# A minibinder for [Ribosomal protein bS18]-alanine N-acetyltransferase

Our target is [Ribosomal protein bS18]-alanine N-acetyltransferase from Gammaproteobacteria.

Target sequence: MRESDLDDVMAIEQRAYPFPWTRGIFRDCLKAQYPSWVMTEHGCVIGYGIISLAAGEAHVLNICTAPERQGRGHGRRLLRALVGMARDQHAERIFLEVRPSNPPAIALYHSEGFNEIGRRPRYYPARDGREDALVMAMELVSDDITRMPPL

Starting binder: SEEERRREILRRAREVLRRLRENPYILSMQPQYFLRLAIRLLERAEEHPEVVDILRKIVELLEEHAEAEDENERVRLIIKIHELLEEARRALQ

Predicted complex (target, then binder):
């Protein structure tokens, strides 16, 4: 993801979420050099993802596909790319938050090896108050035992 | 005196660790990472007194993150926390 992608990214973000990230937050992530991807099809942005990586742990900060392109496996491809980066950086674990009211996303995360590890009460804004976050994680232990987490 | 300064550093270091342990919501963000890092840094606080102040700032930002109601604010706090963690990592070298 580059600064030049942000118009297309923001267009998707605003369509996908009632409480979207701001353009400034995407720019701040790019300035921080967080791993970020843009998925394109025929030159059009159809999805994006951002992770933070620190000292053996990874956190999916944002993962999104264009609403009109959902149900076609793009979310799984994005998730696998983000998990792959975390593995390449020798993360021990990757985690994310998801709304309990999003069964398709939860099913995707379960099918890819994420498990429920907790909840954060009233984490997300909602139309009539707030919604909990379901916290899910996947252990990234591999046969390569020579890795050393950075500090 | 040098001993008084040393005692002050160690007192501040113990206070940082106490705040981390008392705030389980802070630790739930990246609990294994922050606890391991904080313990290692605080063990070296006497050799690297600047680390104690960096960790104090990190704990303050973690407390703000736990109370944030807006996802945009949370991401900004994560970015600031990671900048300070990198500063702490360099101070250990």
């Amino acid at each position: 993801m580059r600064e030049s992608d942000l118009d297309d990214v923001m267009a998707i973000e605003q369509r996908a979420y009632p409480f979207p990230w701001t353009r400034g937050i995407f720019r701040d992530c790019l300035k921080a050099q967080y791993p970020s991807w843009v998925m394109t099809e025929h030159g059009c942005v159809i999805g994006y993802g951002i992770i933070s990586l620190a000292a053996g742990e990874a956190h999916v900060l944002n993962i999104c596909t264009a609403p009109e392109r959902q149900g076609r496996g793009h979310g799984r491809r994005l998730l696998r790319a983000l998990v792959g980066m975390a593995r390449d950086q020798h993360a021990e674990r990757i985690f994310l938050e998801v709304r309990p009211s999003n069964p398709p996303a939860i099913a995707l995360y379960h099918s890819e090896g994420f498990n429920e590890i907790g909840r954060r009460p009233r984490y997300y804004p909602a139309r009539d108050g707030r919604e909990d976050a379901l916290v899910m994680a996947m252990e990234l232990v591999s046969d390569d035992i020579t890795r050393m987490p950075p500090l | 005196s040098e001993e008084e300064r040393r005692r002050e550093i160690l007192r501040r270091a113990r206070e940082v660790l106490r705040r981390l342990r008392e705030n389980p919501y802070i630790l739930s963000m990246q609990p294994q990472y922050f606890l391991r890092l904080a313990i290692r840094l605080l063990e070296r606080a006497e050799e690297h007194p600047e680390v104690v102040d960096i960790l104090r700032k990190i704990v303050e930002l973690l407390e703000e993150h736990a109370e944030a109601e807006d996802e945009n604010e949370r991401v900004r706090l994560i970015i600031k926390i990671h900048e300070l963690l990198e500063e702490a990592r360099r101070a250990l070298q």

Every structure and binding effect here is a computational prediction, with no experimental measurement behind it.

## Helices 2 and 4 of the binder

We begin with M29->Q and Y33->H, a variant predicted to be affinity-enhancing. Where M29 only grazes the target, Q29 rests against target H59, F95 and V135 and hydrogen-bonds to R120 and the E97 backbone. Y33 simply leans on target A54 and A55, whereas H33 hydrogen-bonds to E57 and the A54 backbone. These strands seem to welcome polar partners, though the pose also shifts and neither substitution can take sole credit. Both enter our baseline, the best design so far, on which each new variant is built.

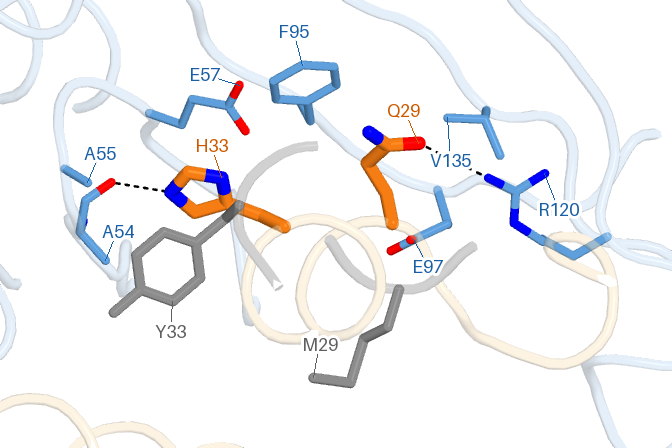
M29->Q and Y33->H near target A54, E57, F95 and R120, with the old binder overlaid on the new pose, old side chains gray, new ones orange and target residues blue. The close-ups each come from a single predicted structure, whose polar contacts are dashed; the text counts only contacts that most of the models share.

Introducing R74->E and R76->Y decreases predicted affinity. E74 avoids the like-charge pairing with target R130 but gives up arginine's hydrogen bond to the target's Y123 backbone. Position 76 only brushes target I25 either way. Binder R36 also loses its salt bridge to target E57, so lost polar contacts may outweigh the charge relief.

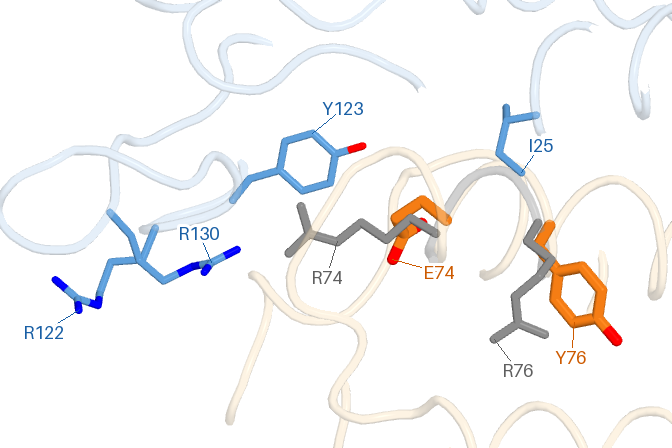
R74->E and R76->Y beside target I25, Y123 and R130.

For R76->K with I79->E, the computed call is far worse. No reliable pose emerges, so we reason from the baseline, where I79 lies against target D28, C29 and Y34. Placing a carboxylate beside that aspartate seems a likelier problem than the conservative change at 76.

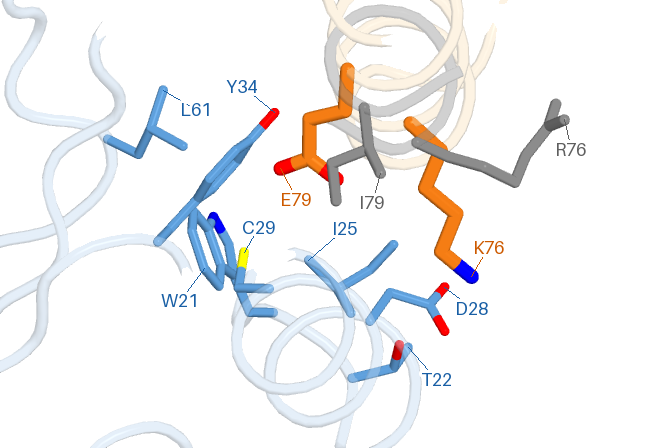
R76->K and I79->E, overlaid on the earlier pose, near target I25, D28, C29 and Y34.

Relative to the baseline, R74->E with H82->E gives a roughly equivalent binder in the prediction. This time the pose shifts, and E74 forms a salt bridge with target R120 and a hydrogen bond to Y123. E82 keeps histidine's hydrogen bond to target Y34 but loses its packing and its bond to the L53 backbone. Gains and losses may cancel, and we keep neither substitution.

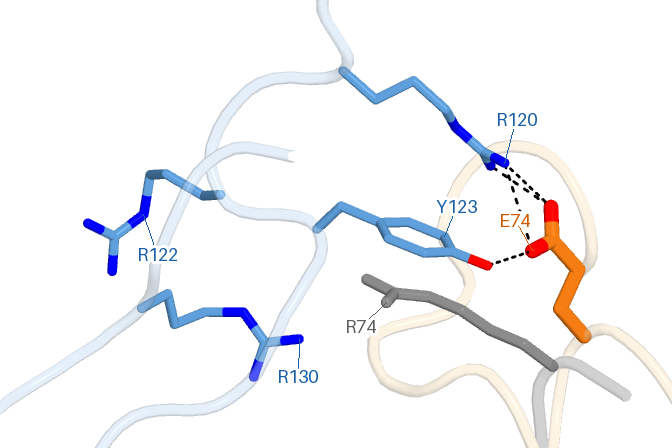
R74->E among target R120, Y123 and R130.

With E43->R and R74->Q on the binder, predicted binding goes down. Position 43 has no lasting contact in either form. Q74 still touches target Y123 but lacks the backbone hydrogen bond, again suggesting that this bond is worth the nearby positive charge.

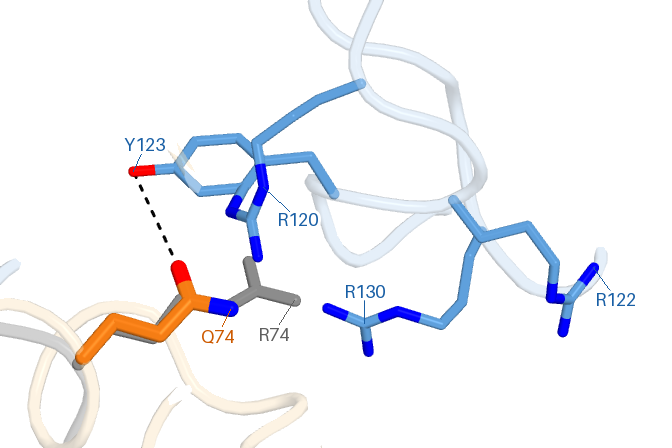
R74->Q beside target R120, Y123 and R130.

Now take N72->V with R74->V, which greatly weakens predicted affinity and leaves no dependable pose. In the baseline, N72 hydrogen-bonds to the target backbone at P20 and T22, as R74 does at Y123. Valine side chains cannot make those bonds, a plausible reason for the loss.

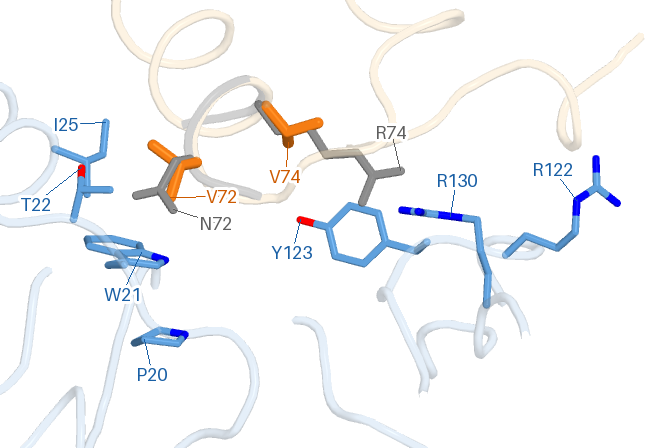
N72->V and R74->V near target P20, T22 and Y123.

## The target's strands and the binder's loop before helix 2

The variant carrying Q30->E and V75->M is predicted to be affinity-reducing. E30 retains contact with target S52 and H59, and M75 adds target L61 to valine's partners, W21 and I25. These local contacts don't explain the decline. Losses elsewhere might, including binder Q29's bond to the target's E97 backbone and binder R36's salt bridge.

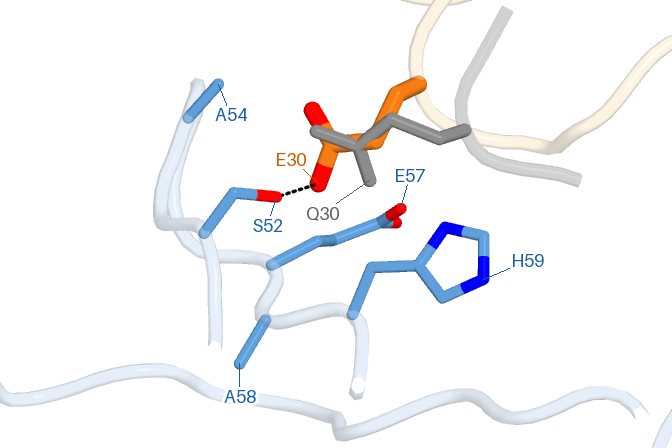
Q30->E near target S52, E57 and H59.

Introducing L27->Y and Q30->S lowers modelled affinity. Position 27 loses its backbone hydrogen bond to target R120. Serine, probably too short for this site, loses glutamine's bond to target S52 and scarcely reaches H59.

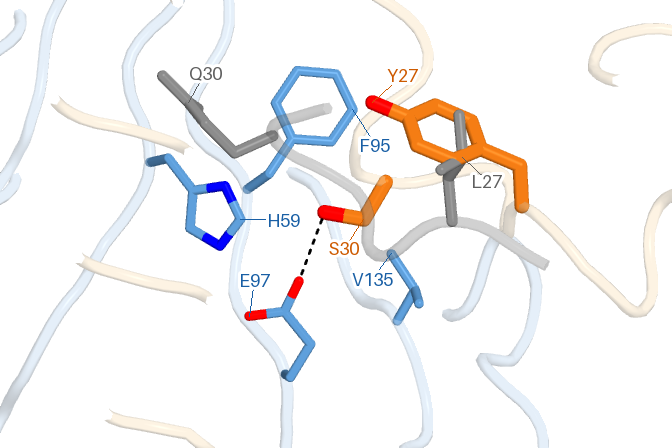
L27->Y and Q30->S near target H59, F95 and E97, with the old binder overlaid on the new pose.

For Q29->R with H33->F, the predicted call is worse. R29 only skims target F95, E97 and R120, giving up glutamine's packing and hydrogen bonds. F33 covers target A54, A55 and E57, but its ring cannot replace histidine's hydrogen bonds. Bulk appears a poor substitute for well-placed polar groups.

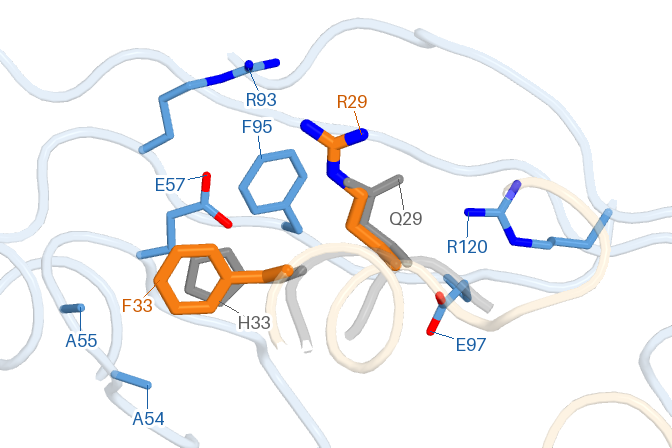
Q29->R and H33->F beside target A54, E57, F95 and R120.

Relative to the baseline, Y25->D with E67->R makes a better predicted binder. In the binder's loop, Y25 rests on target P121, while D25 instead forms a salt bridge with target R120. Position 67 makes no steady contact before or after, so the new charge pair is the likelier explanation, though it isn't tested alone. Both substitutions join the baseline.

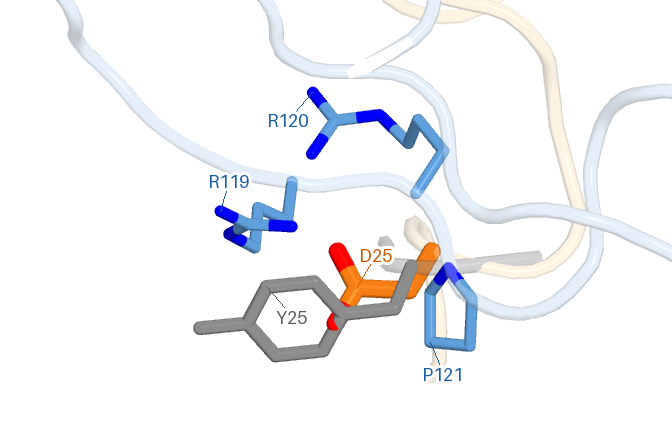
Y25->D beside target R119, R120 and P121.

With Q30->R and R89->E on the binder, computed binding falls sharply. R30 trades the bond to target S52 for a salt bridge with E97 and hydrogen bonds to Y123 and the L61 backbone, while binder position 89 stays off the interface. Binder Q29 loses its bond to the target's E97 backbone, but the contacts don't readily explain so large a drop.

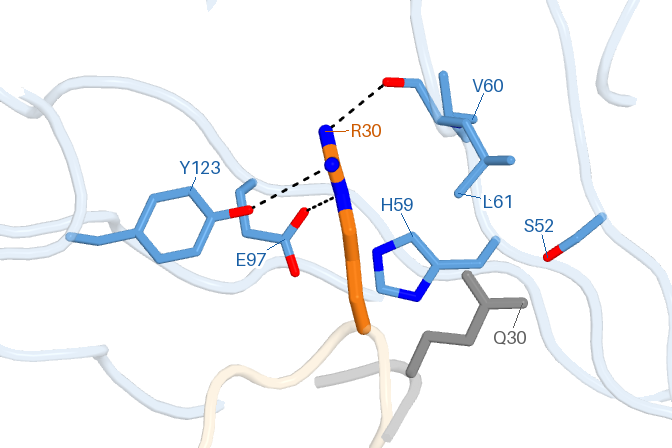
Q30->R among target S52, H59, L61, E97 and Y123.

Next, note H33->T with E71->M, which improves predicted affinity. The smaller T33 gives up the bond to the target's A54 backbone, keeps one to E57 and adds one to H59. M71 exchanges glutamate's hydrogen bond to target W21 for packing against Y123, Y124 and P125, rings that should suit a flexible, nonpolar side chain. Either substitution could be responsible, and we carry both forward.

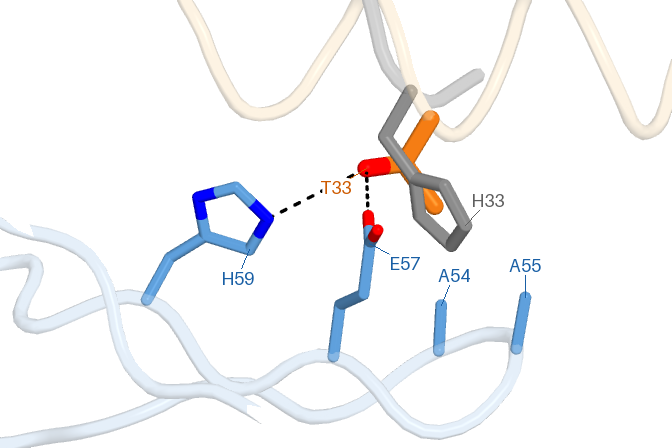
H33->T beside target A54, E57 and H59.

Combining Q30->R with T33->H is predicted to be strongly affinity-reducing. R30 keeps contact with target S52 and H59, but the restored histidine lies against target A54, A55 and E57 without threonine's hydrogen bonds. Since H33 does form hydrogen bonds alongside Q30, the bulky arginine may be disturbing its neighbour.

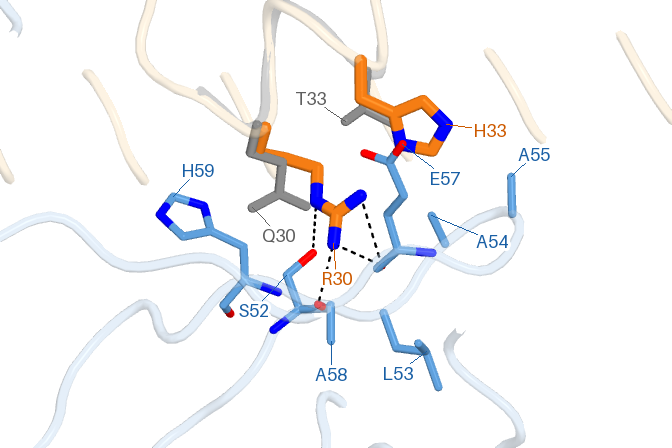
Q30->R and T33->H near target S52, A54, E57 and H59.

## The target's tail and N-terminal region

Introducing R21->E and R40->E decreases expected affinity. Position 21 has no stable target partner, while E40 loses arginine's packing against the target's terminal L151. Binder D25's salt bridge to target R120 also disappears, so the effect may spread beyond the tail.

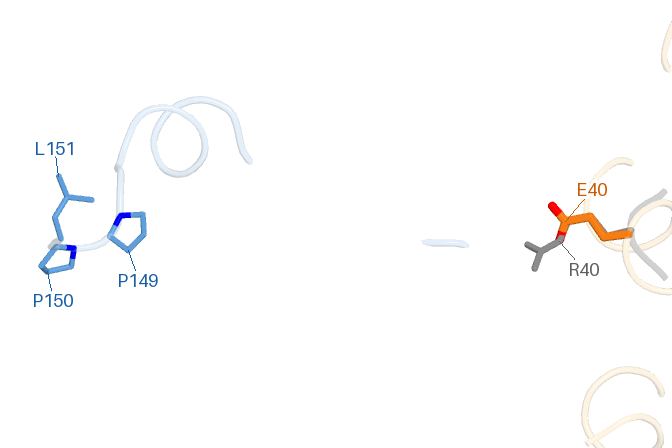
R40->E near target P149, P150 and L151.

For I39->M with N72->Y, the computed call is far worse. Position 39 remains off the interface. Y72 lies against target T22 and I25 but loses asparagine's bonds to the P20 and T22 backbone, and binder M71 slips off target Y123. This target loop seems to need a compact polar partner.

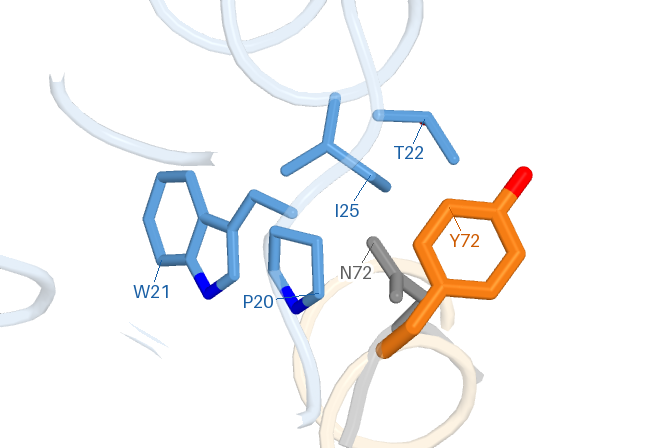
N72->Y beside target P20, W21, T22 and I25.

Relative to the baseline, R40->F with H82->I makes a poorer predicted binder. F40 loses the contact with target L151. I82 touches target A54 but cannot reproduce histidine's hydrogen bonds to Y34 and the L53 backbone. Added hydrophobicity apparently fails to repay these losses.

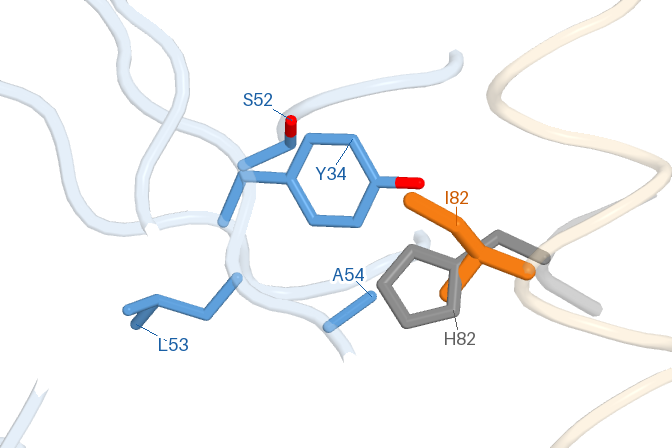
H82->I near target Y34, L53 and A54.

Now consider Q30->R with N72->D, which greatly weakens modelled affinity. There is no trustworthy pose to inspect. Aspartate lacks the amide donor that N72 can offer the target backbone, but every variant containing R30 fares far worse, so we cannot isolate the cost of D72.

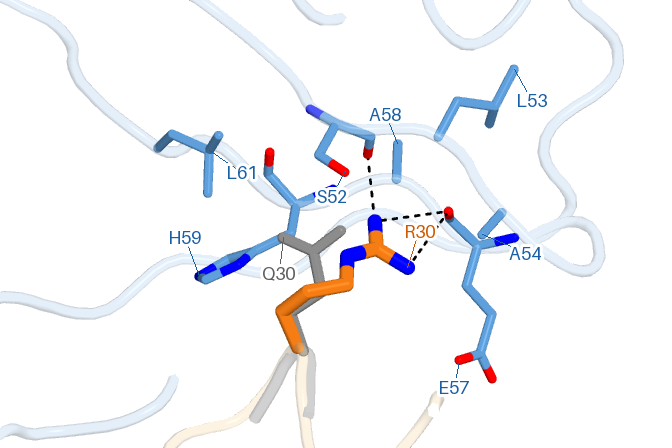
Q30->R near target S52, E57 and H59.

The variant with R36->H and I79->L is predicted to be affinity-neutral. Leucine preserves isoleucine's packing against target D28, C29 and Y34. H36 loses the salt bridge to target E57, which may be dispensable or offset by a new hydrogen bond from binder Q30 to target H59. The baseline stays.

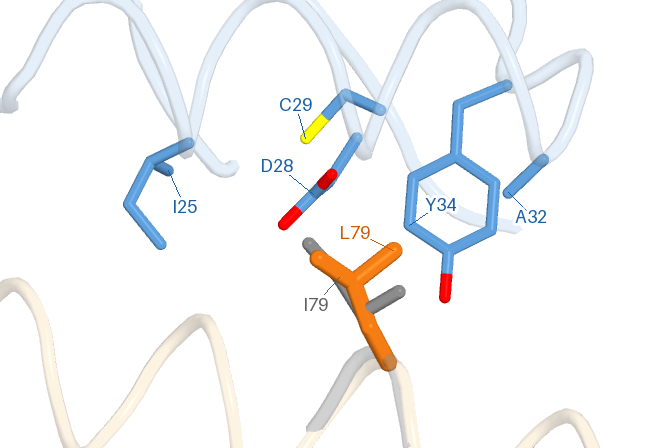
I79->L beside target D28, C29 and Y34.

## The whole interface

The best design carries Y25->D, M29->Q, Y33->T, E67->R and E71->M, and is predicted to bind far better than the start.

Final binder: SEEERRREILRRAREVLRRLRENPDILSQQPQTFLRLAIRLLERAEEHPEVVDILRKIVELLEEHARAEDMNERVRLIIKIHELLEEARRALQ

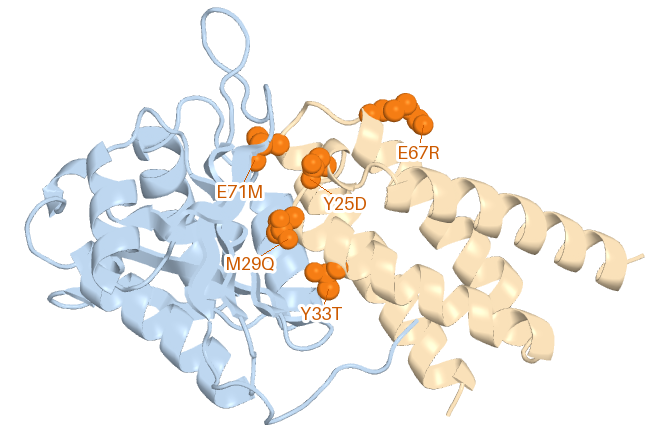
The final complex, with the target pale blue, the binder pale orange and side chains that differ from the start as orange spheres.

So what does this target want? Along its strands, the predictions favor well-fitted polar side chains: glutamines at binder positions 29 and 30, a compact hydrogen-bonding residue such as threonine at 33, and aspartate at 25 facing target R120. They also favor keeping binder R40 against the target's tail.

On binder helix 4, they favor nonpolar packing from methionine at 71, valine at 75 and isoleucine or leucine at 79, supported by hydrogen bonds from N72, R74 and H82.

Because the substitutions come in pairs, these preferences remain inferences. With that caution, the predictions argue against arginine at binder position 30, replacing N72, an acid at 79, and trading the hydrogen bonds at 29 and 33 for bulk.